# Side-chain variants of a minibinder against a beta-galactosidase C-terminal domain-containing protein

A phenylalanine projecting from a helix was the most distinctive residue of the site studied here, on a target annotated as a beta-galactosidase C-terminal domain-containing protein. Glutamates, a glutamine and an isoleucine shared its helix, and glycine-containing loops flanked it. All structures and binding effects were predictions, obtained by evaluating modelled interfaces, and none was measured.

Target sequence: MPDTSNLFHVSSVLNRQSIAQHGLDWTRMGAARGIAGSRRPEVEGIFVCRGEEEVGFFLQINNTGGPVDIWSVDGVDEGSLLDNGSGLVYLPGRIPAAGVRLVRSDVPPQLGS

Starting minibinder, 92 residues: SKRDNPRIALRFLKLLQKYASPEAYREFMKYFKLVVKVKIFGYVLPGLSAEESLREARKAIERLKEIFYRNGWDKNPELKELFEKTIRILEQ

Predicted complex (target, then binder):
């Protein structure tokens, strides 16, 4: 099963055009606030959700100020993922556009955004 | 290992969202999101140092406790257990 992925990335819809064109590159994502609400990168890399439960957590705590997209990511070695110190993981690099696929768009913020 | 932290927190929030009124959930989530961004993501609040941001997150954790018990959510044993686990994650 070549493109089967259990890995995802959650990002503001304001990054959609850049991600589709350039892939996931943390240096290009300053058009919108990150998932935690910062305009500066929270990590030098790309947060990766391992399965639907971690996507669900990111959706619940969405602090971007608006709707988010869910991207599947492919070609990522799970062994290369780093822990941010709190149990979330990130890739310390970029993911080319060929390795990302938009799987759900325009997911609205949950209550309390 | 902290690998289970996001799953524990999600289970808590999903149960709380079902159990609480929308208004009480919204009030809780205001403080919960502040704690998460500072404590879990390392966010520095505008106009504050990192140290000051951590102090604000600790105050917000105390607000989370006040809201939780004021609403009587501890009467649900599963919700109480998940809350205690989640608070421990946030306080570490």
């Amino acid at each position: 099963m070549p493109d089967t992925s259990n890995l995802f990335h959650v990002s503001s819809v304001l990054n959609r055009q850049s991600i589709a064109q350039h892939g996931l590159d943390w240096t290009r994502m300053g058009a919108a606030r990150g998932i935690a609400g910062s305009r500066r990168p929270e990590v030098e890399g790309i947060f990766v959700c391992r399965g639907e439960e971690e996507v669900g957590f990111f959706l619940q705590i969405n602090n971007t100020g608006g709707p988010v997209d869910i991207w599947s990511v492919d070609g990522v070695d799970e062994g290369s993922l780093l822990d941010n110190g709190s149990g979330l993981v990130y890739l310390p690099g970029r993911i080319p556009a060929a390795g990302v696929r938009l799987v759900r768009s325009d997911v609205p913020p949950q209550l309390g955004s | 290992s902290k690998r289970d932290n996001p799953r524990i927190a999600l289970r808590f929030l999903k149960l709380l969202q079902k159990y609480a009124s929308p208004e009480a959930y919204r009030e809780f989530m205001k403080y919960f999101k502040l704690v998460v961004k500072v404590k879990i993501f390392g966010y520095v609040l505008p106009g504050l140092s990192a140290e000051e941001s951590l102090r604000e997150a600790r105050k917000a954790i105390e607000r989370l406790k006040e809201i939780f018990y004021r609403n009587g959510w501890d009467k649900n044993p599963e919700l109480k257990e998940l809350f205690e686990k989640t608070i421990r994650i946030l306080e570490q």

In the starting model, Pro6, Ala9 and Leu10 of the binder's first helix lay against that phenylalanine, target Phe57. From the second helix, binder Phe41 reached into a largely hydrophobic pocket that included target Phe47, Phe58, Ile61 and Leu88. Each candidate was made by mutating the current lead, initially the starting design, and was compared with it.

(1) L13A/V36L gave a far lower predicted affinity. In the first helix, binder Leu13 had grazed target Gln60 and Ile61, whereas alanine made no steady contact. In the second, Leu36 kept the valine's contact with target Ile61 and added Phe57, but binder Phe32 lost Ile61. Either lost bulk at position 13 or crowding at position 36 could have been responsible.

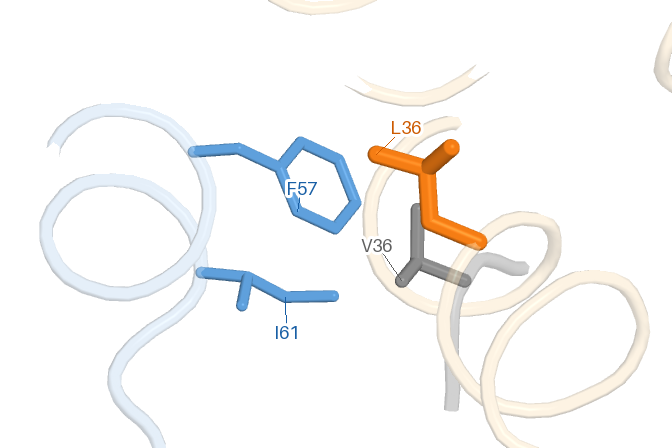
Binder V36L is shown beside target Phe57 and Ile61, with the old side chain gray, the new one orange and the target's residues blue. Throughout, dashed lines are the polar contacts of just the one model drawn; some don't hold up in repeat predictions, and the text doesn't count them.

(2) R7H/K33S raised predicted affinity and became the current lead. In the first helix, histidine replaced the arginine's salt bridge to target Glu53 with a hydrogen bond. In the second, Lys33 had touched target Ile61 and Gly112 and hydrogen-bonded to Ser113 and the Asn62 backbone, whereas serine only brushed Asn63. Elsewhere, contacts were both lost and gained, binder Leu13 settling against target Gln60, but they did not readily explain the improvement.

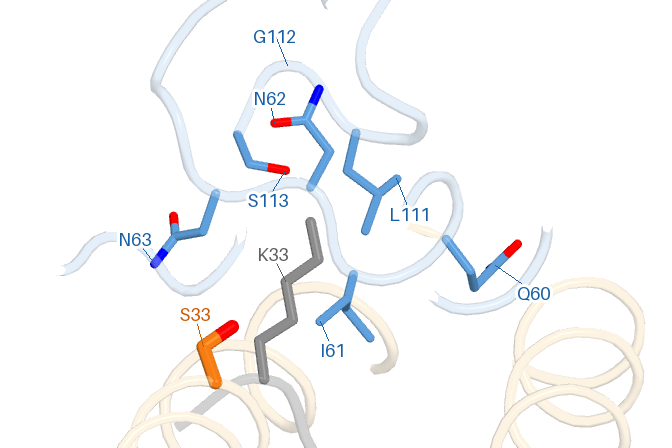
Binder K33S is shown with target Ile61, Asn62, Asn63, Gly112 and Ser113.

(3) R26L/K37I left predicted affinity about the same, and the lead was retained. Both mutations replaced a positive side chain in the second helix with a hydrophobic one. Leu26 largely gave up the arginine's contact with target Leu111, while Ile37 kept the lysine's contacts with target Ala36 and Gly37 and added Ser38. The effects may have been small, or may have cancelled.

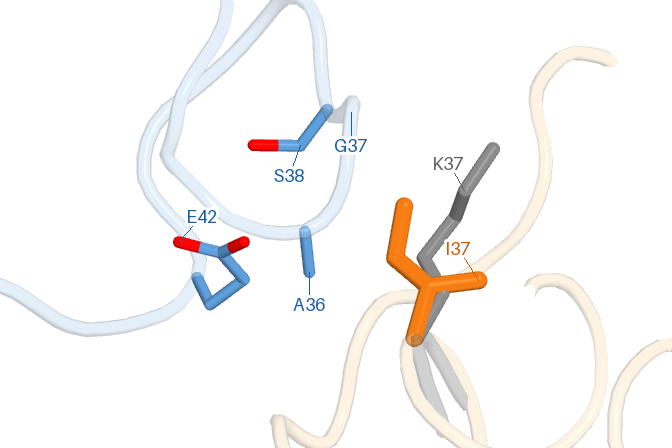
Binder K37I is shown with target Ala36, Gly37, Ser38 and Glu42.

(4) With H7R, predicted affinity was higher, and the candidate became the current lead. The restored arginine rested against target Glu53 without the histidine's hydrogen bond, and binder Asn5 gained a hydrogen bond to the backbone of target Ser86. A positive charge plausibly suited this acidic patch even without a steady salt bridge. The lead now differed from the start only by K33S, which identified that mutation as favorable in the predictions.

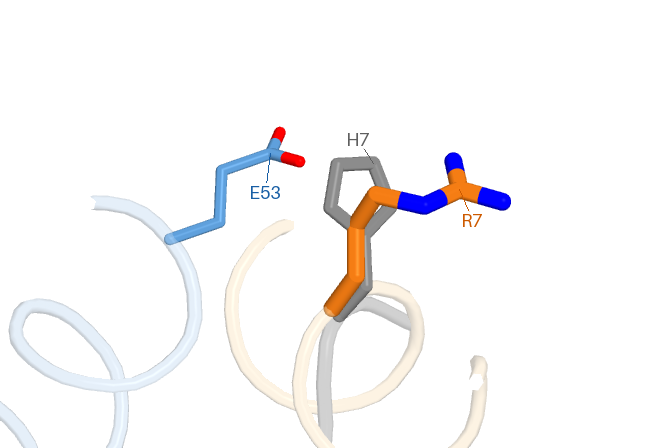
Binder H7R is shown beside target Glu53.

(5) P6F/Y25M lowered predicted affinity sharply. Phe6 kept the proline's contact with target Phe57 and extended to Gly87 and Leu88. In the second helix, however, Met25 lost the tyrosine's hydrogen bond to target Gln60 and only skimmed Leu111. Binder Leu10 and Leu13 also parted from target Phe57 and Gln60, respectively. The bulky ring, the missing hydroxyl or both may have disturbed the fit along the target helix.

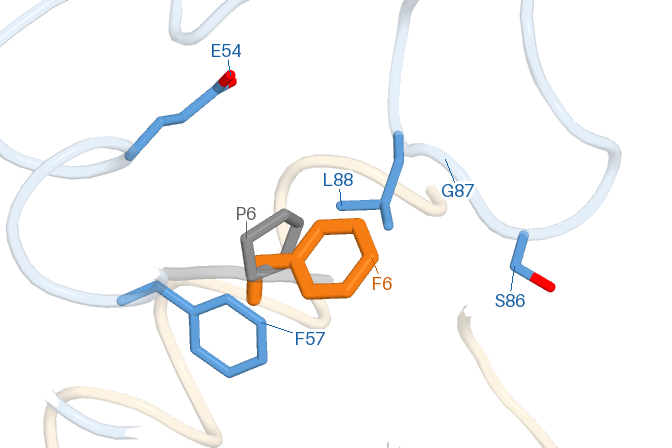
Binder P6F is shown with target Glu54, Phe57, Ser86, Gly87 and Leu88.

(6) For I40M, predicted affinity was lower. Late in the second helix, methionine preserved the isoleucine's backbone hydrogen bond to target Asn84 and its packing against Ser86 and Leu88, and also reached Phe57. Nearby, binder Phe41 and Tyr43 both lost target Glu42. The branched, less flexible isoleucine probably seated this end of the helix better, despite its shorter reach.

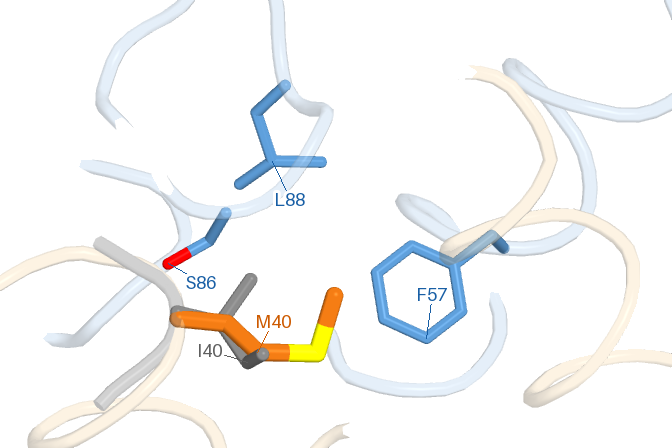
Binder I40M is shown with target Phe57, Ser86 and Leu88.

(7) L13P/I40V produced a much lower predicted affinity. Val40 retained the isoleucine's contacts, but Pro13 lost the leucine's packing against target Gln60. The binder shifted on the target, and its Lys2 left target Gly85 and Ser86. Proline lacks the backbone amide hydrogen needed in mid-helix, so distortion of the first helix was a likely cause, although the valine could have contributed.

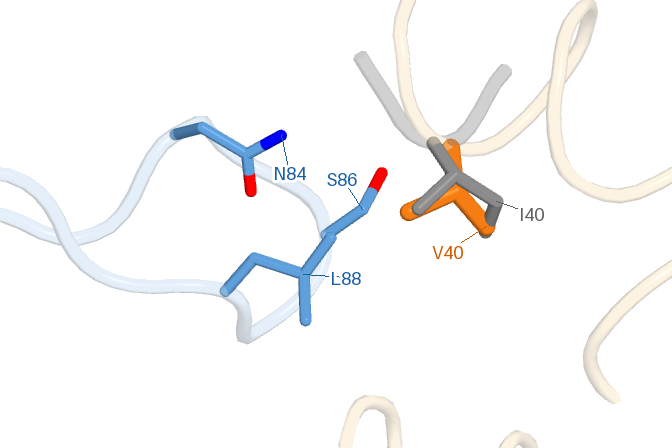
Binder I40V is shown with target Asn84, Ser86 and Leu88.

(8) Predicted affinity fell steeply with I40V/F41L. Valine again kept the contacts at position 40. Binder Phe41 had touched target Ala36, Glu42, Phe47, Phe58, Ile61 and Leu88, whereas leucine reached only Glu42, Phe47 and Phe58. The smaller side chain appeared to underfill a pocket suited to an aromatic ring, though neither mutation was tested alone.

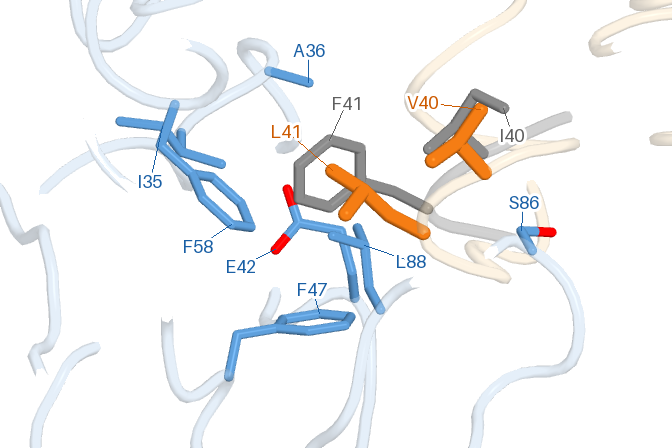
Binder I40V/F41L is shown with target Ile35, Ala36, Glu42, Phe47, Phe58, Ser86 and Leu88.

(9) The R3K/L13V candidate had a far lower predicted affinity. Early in the first helix, Arg3 had lain against target Arg50 despite their like charges, while lysine made only glancing contacts there. Val13 still touched target Gln60, but binder Gln17 lost its hydrogen bond to that residue. Valine's weaker preference for helices may have compounded the loss of packing at position 3.

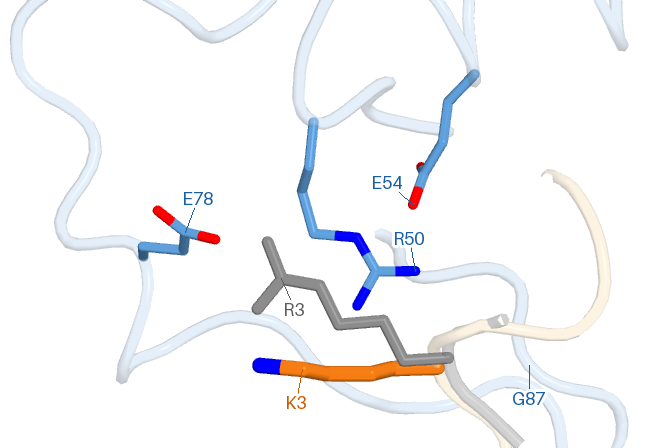
Binder R3K is shown with target Arg50, Glu54, Glu78 and Gly87.

(10) Q17R/Y43M left predicted affinity far below that of the current lead. In the first helix, Arg17 hydrogen-bonded to target Gln110 in place of the glutamine's partner, Gln60. In the loop after the second helix, Tyr43 had touched target Ser38, Arg40 and Glu42, whereas methionine touched Ala36 and Ser38. Losing the bond to the target helix was a plausible cost, but could not be separated from the loop change.

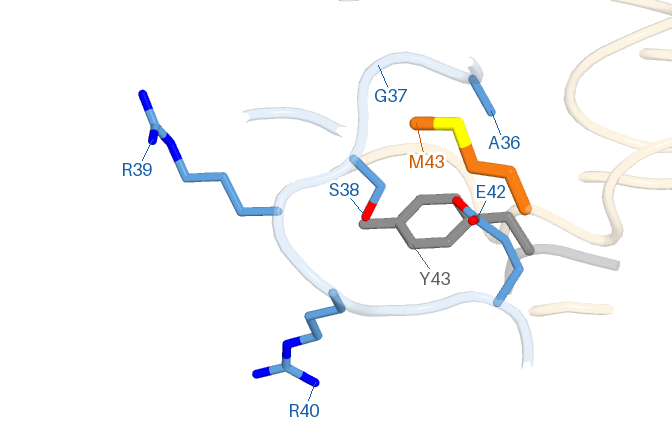
Binder Y43M is shown with target Ala36, Ser38, Arg40 and Glu42.

(11) R3W alone made predicted affinity much lower. Tryptophan removed the like-charge pairing with target Arg50 but also lost the packing, scarcely reaching Arg50 or Glu54. A new salt bridge between binder Arg7 and target Glu54 did not compensate. Arginines can stack against each other, particularly near acidic residues, so the original pairing may have been more favorable than its charges suggested.

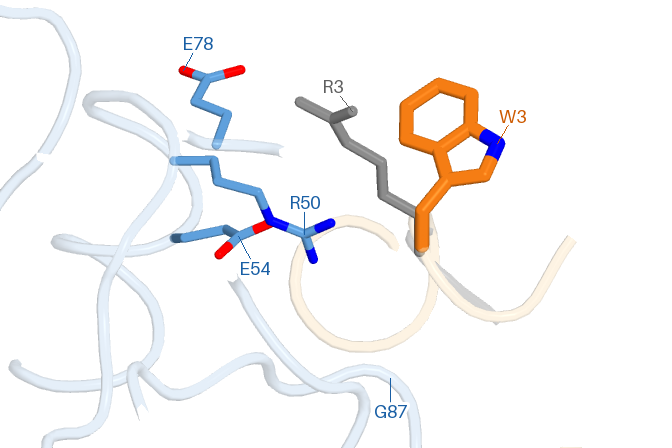
Binder R3W is shown with target Arg50, Glu54, Glu78 and Gly87.

(12) Y25F caused a large drop in predicted affinity. Removing only the hydroxyl abolished the hydrogen bond to target Gln60, and the ring rested on target Leu111. Binder Leu10 and Gln17 lost their contacts with target Gln60 as well. The tyrosine therefore seemed to hold that glutamine in place for its other partners, consistent with the earlier candidate carrying Y25M.

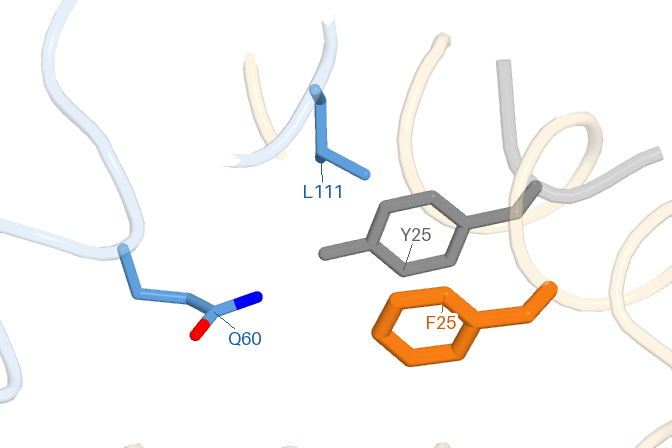
Binder Y25F is shown with target Gln60 and Leu111.

(13) With R3K on its own, predicted affinity was lower. Lysine kept the charge but not the close contact with target Arg50, suggesting that arginine's flat guanidinium group mattered beyond its charge. The decline was smaller than for R3K/L13V, which implied that L13V had carried a cost of its own in that pair.

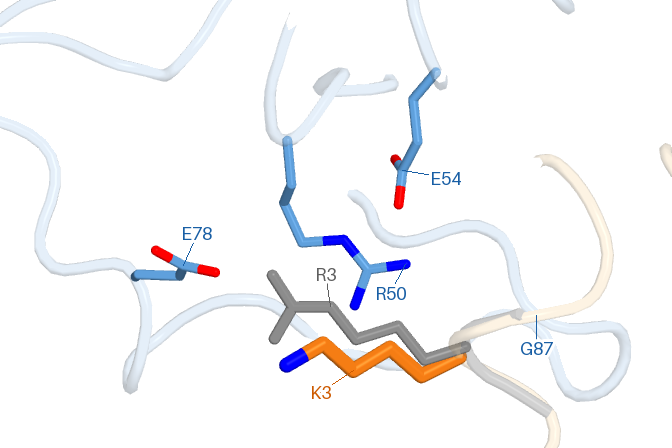
Binder R3K is shown among target Arg50, Glu54, Glu78 and Gly87.

(14) R3L/R7E greatly lowered predicted affinity. Leu3 touched target Gly87 instead of Arg50. Glu7 stayed against target Glu53, placing a negative charge where a positive one had been. Repulsion there and the loss of binder Arg3 were both credible causes, each in keeping with the other variants at its position.

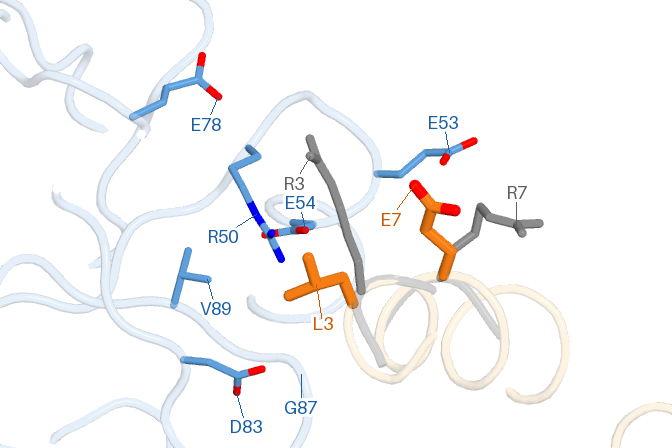
Binder R3L/R7E is shown with target Arg50, Glu53, Glu54 and Gly87.

(15) Predicted affinity was essentially unchanged by K2L/K37M, which was not carried forward. At the start of the first helix, Leu2 lost the lysine's hydrogen bond to the backbone of target Gly85 and most of its contact with Ser86. Met37 kept target Ala36 and Gly37 and added Ser38. Unless the effects offset each other, neither lysine appeared essential.

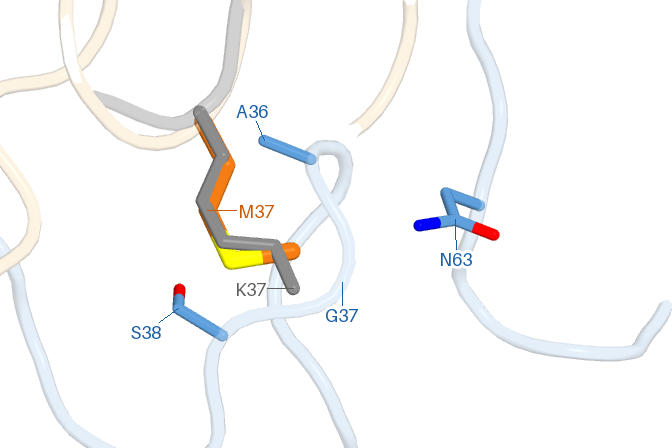
Binder K37M is shown with target Ala36, Gly37, Ser38 and Asn63.

(16) A9M/Y43G gave a higher predicted affinity and became the current lead. Met9, like alanine, lay against target Phe57, but offered the ring a larger nonpolar surface. Gly43 gave up the tyrosine's packing and only grazed target Ser38 and Glu42. Binder Arg11 gained a salt bridge to target Glu53, and binder Phe41 reached target Ile35. Better coverage of the ring, a more flexible loop or both could have accounted for the gain.

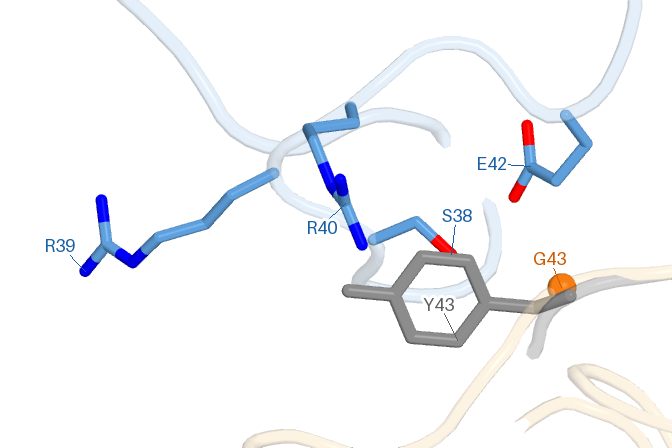
Binder Y43G is shown with target Ser38, Arg39, Arg40 and Glu42.

(17) K14S/G43N lowered predicted affinity. Unlike glycine, Asn43 packed against target Glu42 and hydrogen-bonded to it. In the first helix, Ser14 lost the lysine's contact with target Gln60, and binder Leu10 and Leu13 also lost theirs. Exposing that glutamine may have outweighed the new bond, although the loop may also have preferred glycine.

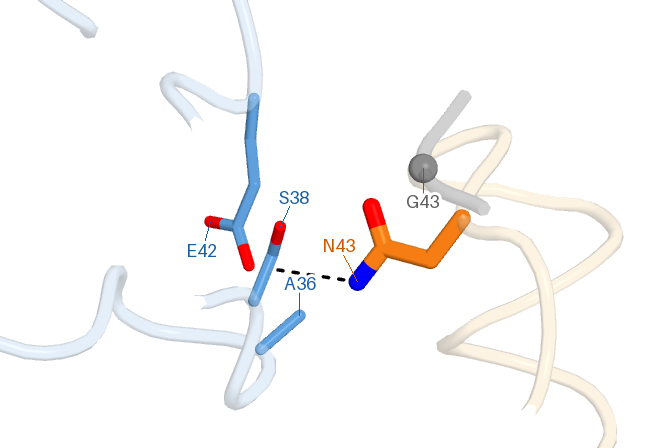
Binder G43N is shown with target Ala36, Ser38 and Glu42.

(18) K37R made no appreciable difference to predicted affinity, and the lead stood. Arginine kept the contacts with target Ala36 and Gly37, added a hydrogen bond to the Ala36 backbone, and avoided the lysine's close approach to target Arg33. Together with the isoleucine and methionine variants, this suggested a tolerant position, where an extra hydrogen bond perhaps only replaced one to water.

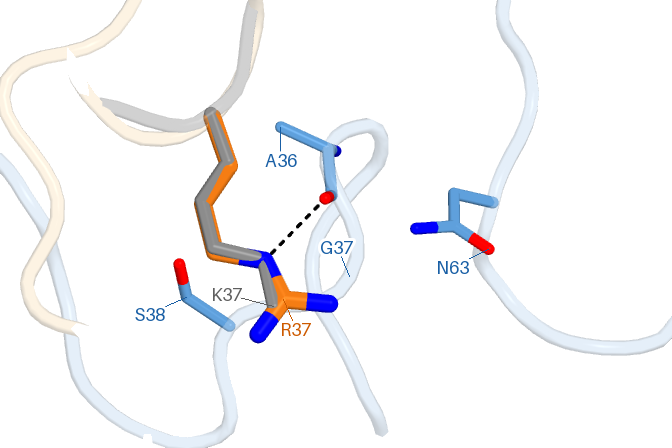
Binder K37R is shown with target Ala36, Gly37, Ser38 and Asn63.

The best design overall was candidate 16, which differed from the start by A9M/K33S/Y43G. Its predicted affinity was far higher than that of the starting design, and its interface was modelled with confidence.

Final sequence: SKRDNPRIMLRFLKLLQKYASPEAYREFMKYFSLVVKVKIFGGVLPGLSAEESLREARKAIERLKEIFYRNGWDKNPELKELFEKTIRILEQ

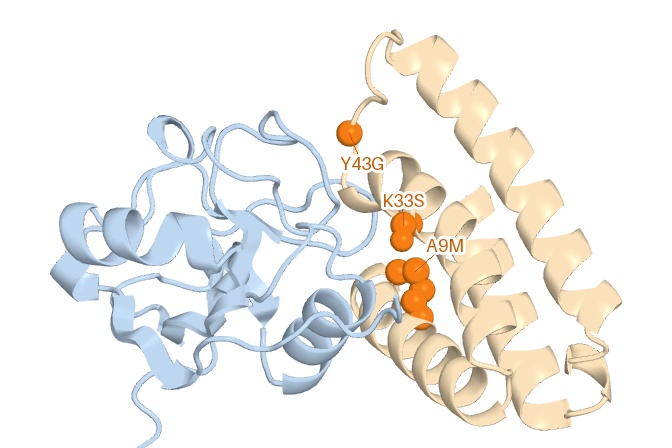
The whole final complex is shown with the target pale blue, the binder pale orange and the side chains that differ from the start as orange spheres.

Taken together, the predictions favored a binder that covered the hydrophobic face of the target helix and met its polar residues with specific partners. Binder Pro6, Met9 and Leu10 supplied nonpolar surface for target Phe57, branched Ile40 lay against target Leu88, and aromatic Phe41 filled the pocket around target Phe47 and Phe58. Target Gln60 was best served by hydrogen bonds from binder Gln17 and the Tyr25 hydroxyl, with the long side chains of binder Leu10, Leu13 and Lys14 around it. Arginine was preferred at binder position 3, against target Arg50, and at position 7, beside target Glu53.

The predictions also favored serine over lysine at binder position 33 and accepted several long side chains at position 37. Methionine at position 9 and glycine at position 43 were supported only as a pair. On the evidence of single mutations, the changes to avoid were replacing Arg3, removing the Tyr25 hydroxyl and putting methionine at position 40. Paired mutations argued less directly against a smaller or helix-breaking residue at position 13, a negative charge at position 7 and a smaller side chain at position 41.